Substitutions in a nanobody against a Tsi6 domain-containing protein

The target is a Tsi6 domain-containing protein from Gammaproteobacteria.

Target sequence: MDAKIAVELVCASLLGEHSIPVKIRTRDRVTEEEVNELFLAIDFLIRHYREQDAVPKNLALAFVDIYAGFSVAEGFYSEDEIKRYEAIGITLQEKAYDLFEGV

Starting nanobody, numbered sequentially rather than by an antibody scheme: QVQLVESGGGVVQPGRSLRLSCAASGFTDTVIYMGWYRQAPGKQRELVARILLFPDEPNYADSVKGRFTISRDNSKNTMYLQMNSLKPEDTAVYYCAARVVDSSYNFYDYWGQGTQVTVSS

A model of the two together, with the target as the first chain:
């Protein structure tokens, strides 16, 4: 039950029309609260799938384009904002490794 | 088809308690969280309390922490807001809300009709 909800939150946060990567490209505000909720959902899923050798395909799809989604062009944002978005992307990559590592 | 129906509002004296209920029905999409918002005359709608459904984690506005408690009963598909130590500044229309994720991974918000809470001497 809770895992399905967490997967849907991750997919909406990373893939939907109002996802964080879309907000970055459209200069919409990305709040600390929505980033923290995304991390909380992924951390829950890391624990949930720890002893399993498969994950839902939609969950896996959400992580395919993290690097591209969180890399921003210079001049689009301040240096601090660029660093913030890149740090979020790095954290997501690290969590994806933890989520998908097998055995 | 989606319905959020609030109940339990009323007029009470300061320091008293009320319990709001929100009956939810008709959802076919995944509900991510449910919560209570309020709007006083001339002010913007503000979050009071919400519960994130995958760890069942409540979150409160600073102005109500320690006085209000959000809870839910999955067997009845009902959410509650216990409001203790009510103050005149808690006077507002209280709305139940739900955020869902649809089949295209978009967020949608649903709102109830609101229930009036009036705290006055």

All structures and binding effects described here are inferred by computation, not measured.

1. The nanobody substitution Pro55Asn, in CDR2, gives a large predicted gain over the starting design. Neither residue holds a steady contact with the target, although binder Thr30 acquires a hydrogen bond to target Lys4. Removing proline may let the loop settle more favorably, but the local contacts do not explain the size of the gain. This mutant becomes the reference, the best design so far and the basis for further substitutions.

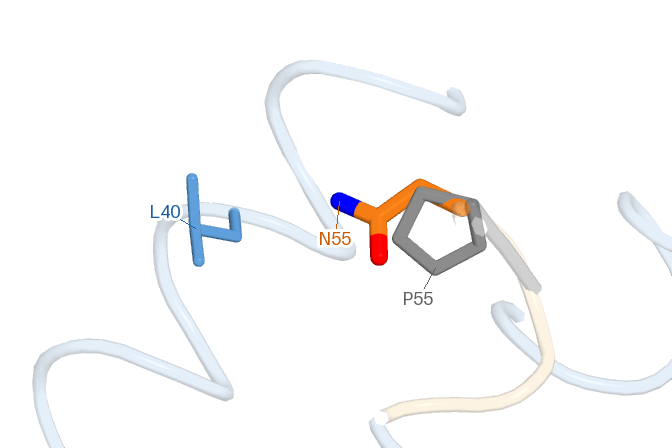
Pro55Asn near target Leu40, with the old side chain in gray, the new one in orange and the target in blue. The close-ups each come from a single predicted structure, whose polar contacts are dashed; only those that persist from model to model count as bonds in the text.

2. With Phe54Val, in CDR2, the mutant ranks worse, and Phe54 stays. The phenyl ring lies against target Asp2 and a hydrophobic helical surface made of Ile5, Ala6, Leu9, Leu40, Ala41 and Phe44. Valine packs against only Ile5 and Ala6. New hydrogen bonds, from its backbone to that of Asp2 and from binder Tyr33 to target Glu37, apparently cannot replace the lost nonpolar coverage.

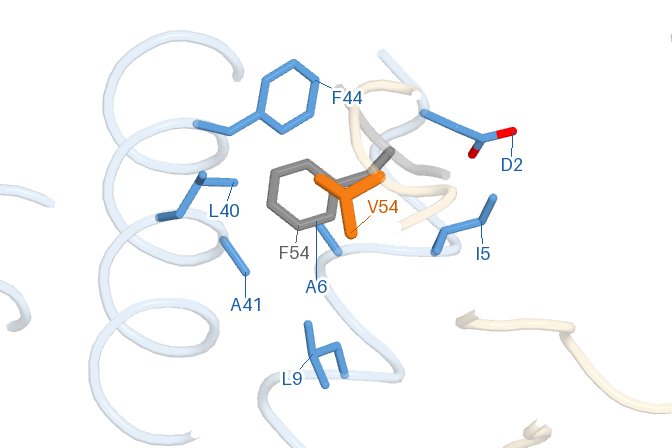
Phe54Val among target Asp2, Ile5, Ala6, Leu9, Leu40, Ala41 and Phe44.

3. When Ile32Val in CDR1 is combined with Glu57Asp in CDR2, the modelled interface improves. Position 32 keeps its contact with target Leu9 and exchanges Glu8 for Ile5, which binder Leu53 now also reaches. Either acid at position 57 only grazes target Leu40. More hydrophobic surroundings plausibly suit Val32, but neither substitution is tested alone. Both pass into the new reference.

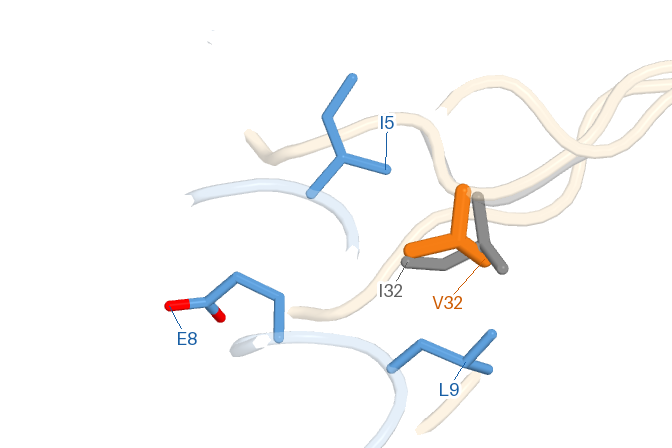
Ile32Val beside target Ile5, Glu8 and Leu9.

4. Arg50Asn and Phe54Tyr, both in CDR2, bring a large predicted loss and are discarded. Arg50 forms salt bridges with target Glu33 and Glu37, whereas the shorter, neutral asparagine finds no lasting partner. Tyr54 makes hydrogen bonds to the target backbone at Asp2 and Ala41 but gives up Leu9 and Leu40. Lost charge pairing and a hydroxyl on a nonpolar surface could each contribute.

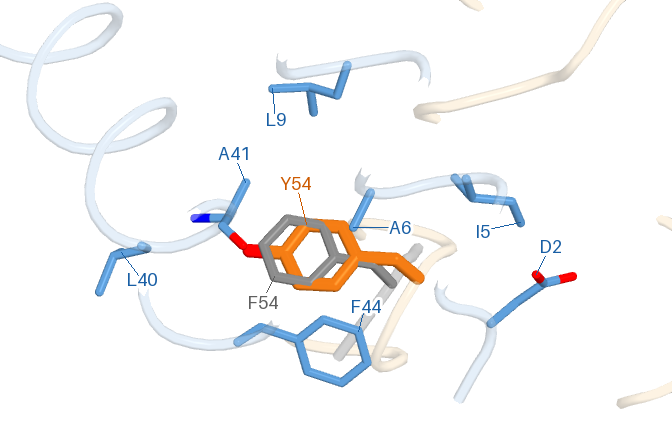
Phe54Tyr among target Asp2, Ile5, Ala6, Leu9, Leu40, Ala41 and Phe44.

5. The mutant carrying Leu52His in CDR2 and Tyr105Thr in CDR3 ranks far worse. His52 remains against target Glu37 and adds a hydrogen bond to it. Thr105 keeps target Cys11 and Ala12 but loses the tyrosine's contact with Leu15 and its hydrogen bond to Asn58. Although the visible losses are in CDR3, this pair alone cannot show which substitution is responsible. Neither is kept.

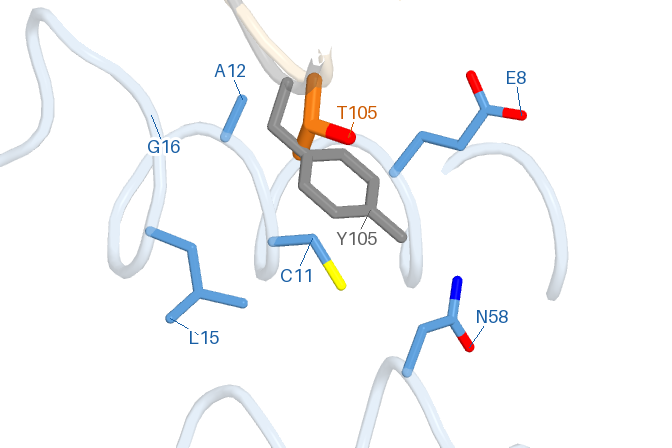
Tyr105Thr in the double mutant, with target Cys11, Ala12, Leu15 and Asn58.

6. Ser104Gly, in CDR3, leaves the ranking essentially unchanged. Both residues merely brush target Gly16, which suggests that the serine hydroxyl contributes little to the interface. The reference retains Ser104.

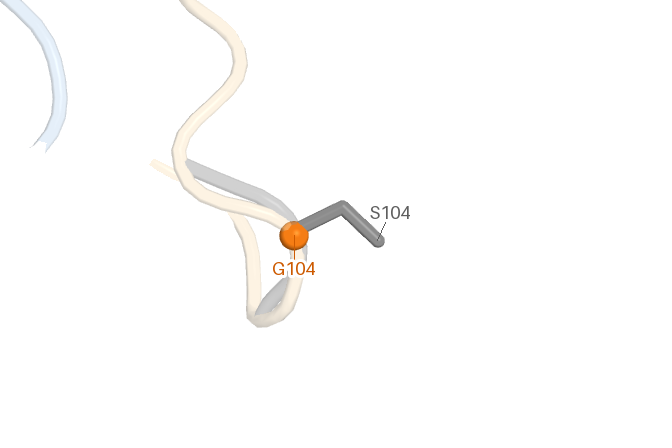
Ser104Gly, with no target residue near enough to be drawn.

7. Tyr105Thr on its own ranks level with the reference and is not adopted. Threonine holds only target Cys11, losing Ala12, Leu15 and the bond to Asn58, so the tyrosine appears replaceable despite its reach. The loss in the fifth mutant therefore points to Leu52His, alone or in combination with Thr105, even though the histidine adds a hydrogen bond.

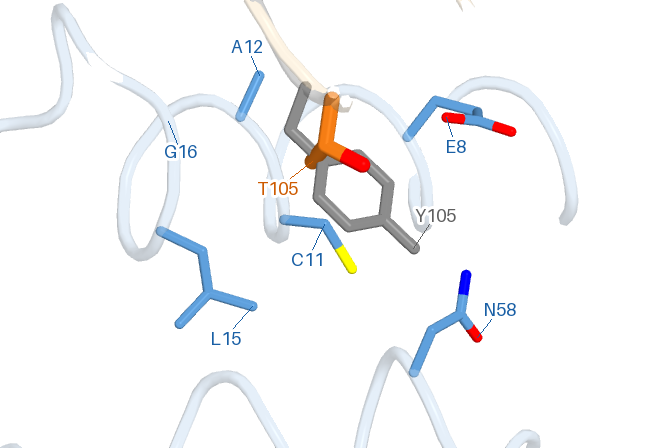
Tyr105Thr alone, with target Cys11, Ala12, Leu15 and Asn58.

8. Thr30Val in CDR1 with Tyr105Gln in CDR3 yields neither a predicted gain nor a loss. Val30 still lies against target Ile5 and Glu8 but lacks the hydrogen bond to Lys4, and Gln105 only skims the tyrosine's former partners. Binder Arg50 also loses its salt bridge to target Glu33. These interactions seem dispensable here, although small packing gains by binder Phe54 and Phe107 may compensate. The reference stands.

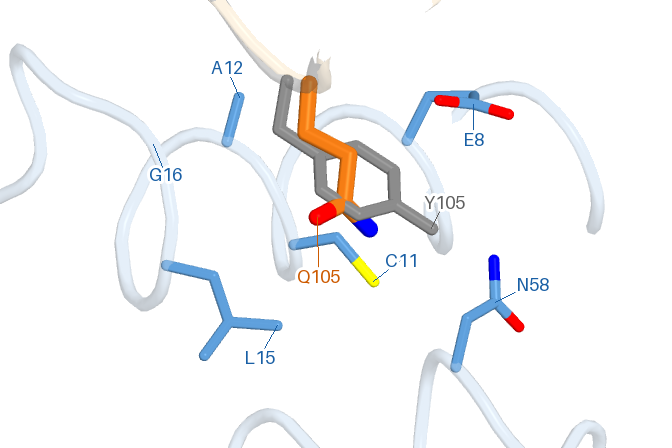
Tyr105Gln with target Cys11, Ala12, Leu15, Gly16 and Asn58.

9. Tyr33Lys, in CDR1, produces a predicted gain and is carried forward. The tyrosine scarcely reaches target Glu37, whereas lysine rests against it and forms salt bridges with both Glu37 and target Glu33. Binder Arg50 gives up Glu33 but keeps its bridge to Glu37, while binder Leu52 and Asn55 gain contacts with target Leu40 and Phe44, respectively. A flexible, positively charged side chain plausibly suits these two acids, which lie about one helical turn apart.

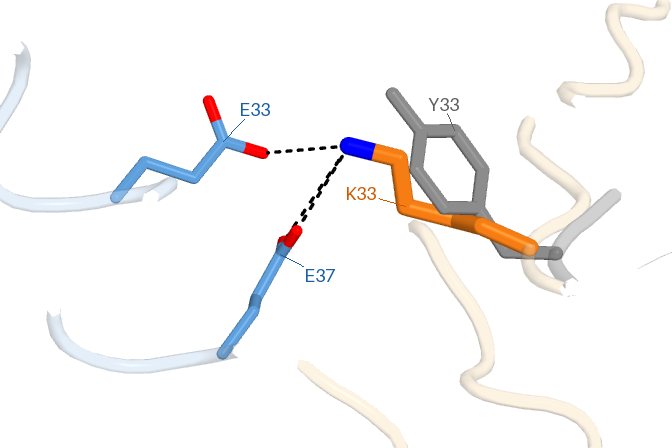
Tyr33Lys facing target Glu33 and Glu37.

10. After Asn106Thr, in CDR3, the modelled interface is about as favorable as before. Threonine stays against target Glu17 without the asparagine's hydrogen bond to its backbone, so that bond probably adds little. Asn106 remains in the reference.

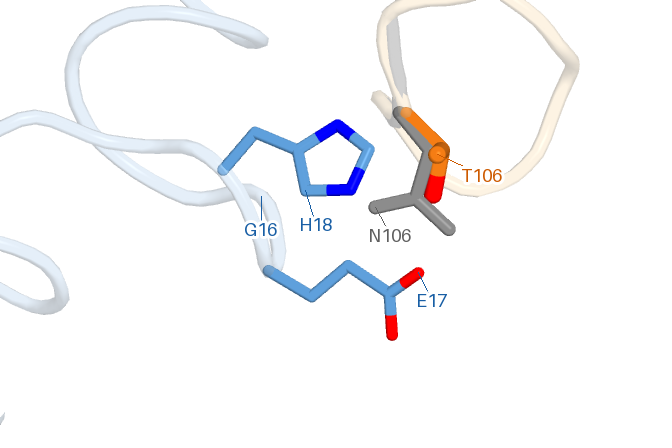
Asn106Thr beside target Gly16, Glu17 and His18.

11. With Leu52Trp in CDR2 and Phe107Ser in CDR3, the modelled interface deteriorates sharply. Trp52 keeps target Glu37 but trades Leu40 for Leu9. Ser107 loses the ring's packing against target Ala12 and Ser13, along with a backbone hydrogen bond to His18. Binder Lys33 also cedes its bridge with target Glu33 to binder Arg50. Added bulk at 52, lost coverage at 107 or both may be responsible, and the pair is dropped.

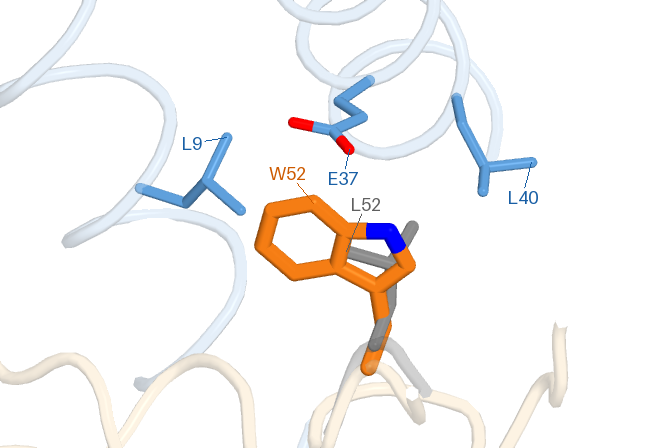
Leu52Trp with target Leu9, Glu37 and Leu40.

12. The CDR2 pair Phe54His and Asn55Trp ranks far worse, leaving the reference as it is. Like tyrosine before it, His54 bonds to the backbone of target Ala41 but loses Leu9 and Leu40. Trp55 contacts target Leu40 instead of Phe44, and binder Leu52 loses Leu40. The result fits a preference for a nonpolar ring at 54, although the bulky tryptophan may also be costly.

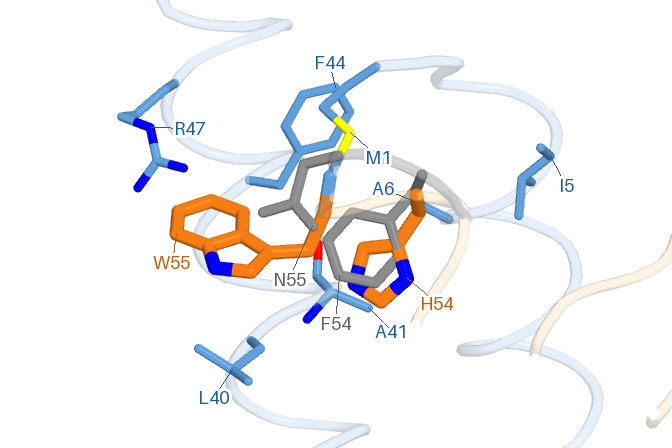
Phe54His and Asn55Trp near target Ile5, Ala6, Leu40, Ala41 and Phe44.

13. Lys33Pro, in CDR1, causes a large predicted loss and is rejected. The mutant cannot be placed reliably on the target, so its contacts are unknown. Proline lacks the charge that pairs with target Glu33 and Glu37, and it may also distort the binder's backbone.

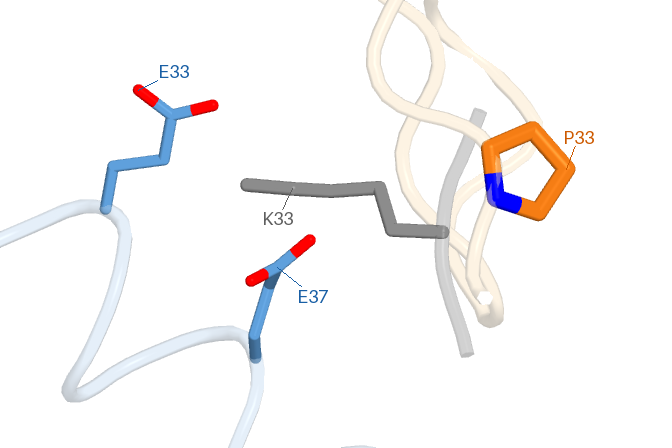
Lys33Pro with target Glu33 and Glu37.

14. Val31Pro, also in CDR1, makes no appreciable difference to the ranking. Either side chain has only a marginal contact with target Ile5, and this peripheral position apparently accommodates proline. The reference keeps Val31.

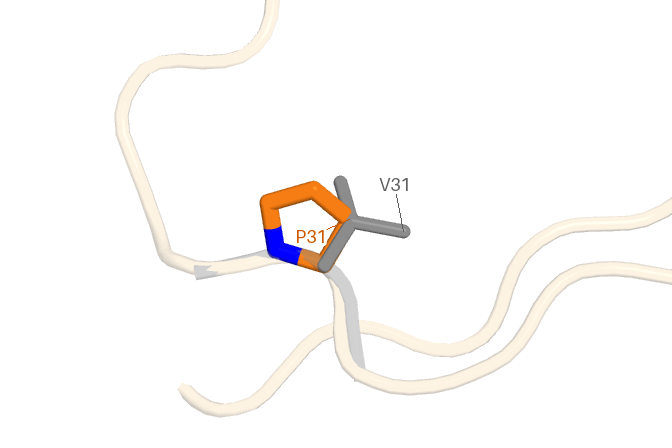
Val31Pro, with no target residue within drawing distance.

15. The CDR3 mutant Asp102Thr ranks about the same as the reference and is not retained. Both residues hardly meet target Glu8, which may explain why removing a negative charge near that acid brings no benefit. Binder Tyr105 loses target Ala12 without evident cost.

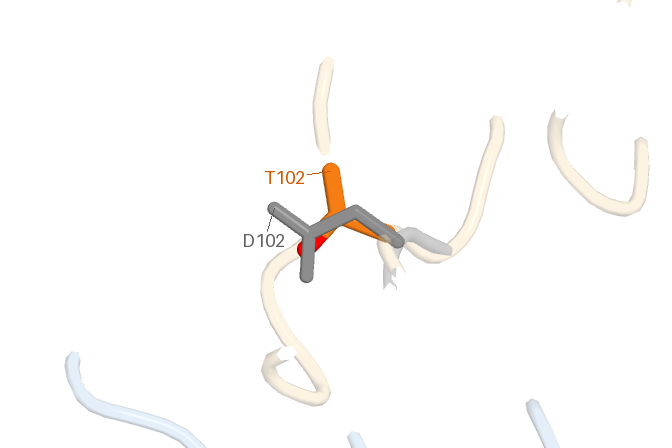
Asp102Thr, with no target residue close enough to appear.

16. Lys33His, in CDR1, ranks worse, so lysine stays. Histidine is shorter and mostly uncharged at neutral pH. It makes neither salt bridge and only grazes target Glu37, much as the original tyrosine does, while binder Asn55 loses target Phe44. Together, the variants at position 33 suggest that positive charge and reach matter there.

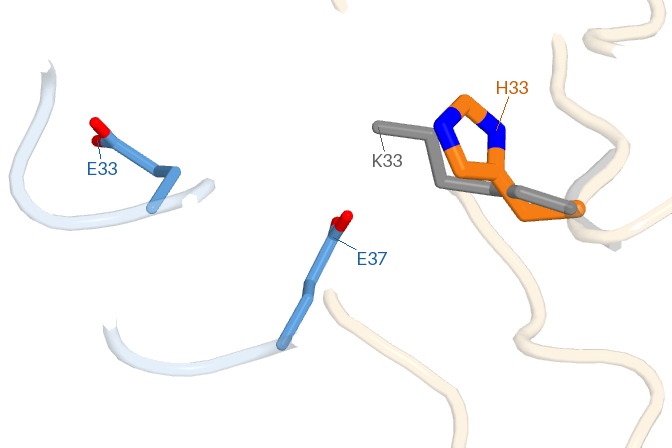
Lys33His opposite target Glu33 and Glu37.

The best design overall is the ninth mutant, which carries Ile32Val, Tyr33Lys, Pro55Asn and Glu57Asp. It ranks far better than the starting nanobody, and its interface is predicted with confidence.

Final sequence: QVQLVESGGGVVQPGRSLRLSCAASGFTDTVVKMGWYRQAPGKQRELVARILLFNDDPNYADSVKGRFTISRDNSKNTMYLQMNSLKPEDTAVYYCAARVVDSSYNFYDYWGQGTQVTVSS

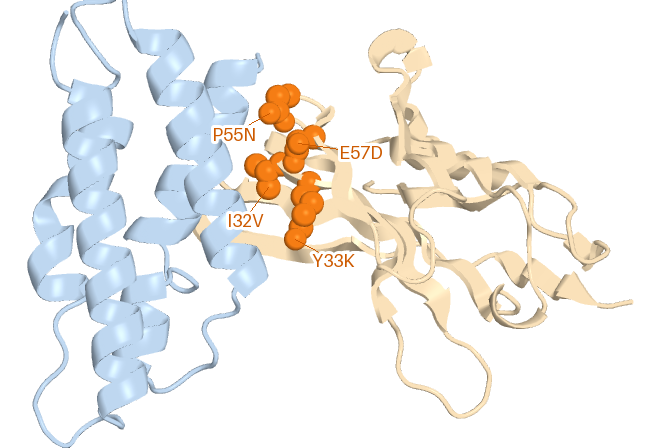
The final complex, with the target in pale blue, the binder in pale orange and side chains that differ from the start as orange spheres.

The predictions favor a binder that serves two neighboring regions of the target. The hydrophobic surface of Ile5, Ala6, Leu9, Leu40, Ala41 and Phe44 is best matched by a large nonpolar ring at binder position 54, supported by aliphatic Val32, Leu52 and Leu53. The target's acidic Glu33 and Glu37 call for long, positively charged side chains, supplied by binder Lys33 and Arg50. Asparagine is strongly preferred to proline at 55, possibly for reasons of loop shape.

In CDR3, Val101 and Phe107 cover the target helix around Ala12, and keeping Phe107 is prudent, although its contribution is never isolated. Binder positions 30, 31, 102, 104, 105 and 106 tolerate the substitutions tried, even where hydrogen bonds disappear. The predictions argue against shrinking Phe54 or replacing Lys33 with an uncharged residue. Less directly, from paired substitutions, they also disfavor polar rings at 54, histidine or tryptophan at 52, tryptophan at 55 and loss of the charge at 50. On this target, they favor preserving hydrophobic coverage and charge pairing over adding hydrogen bonds.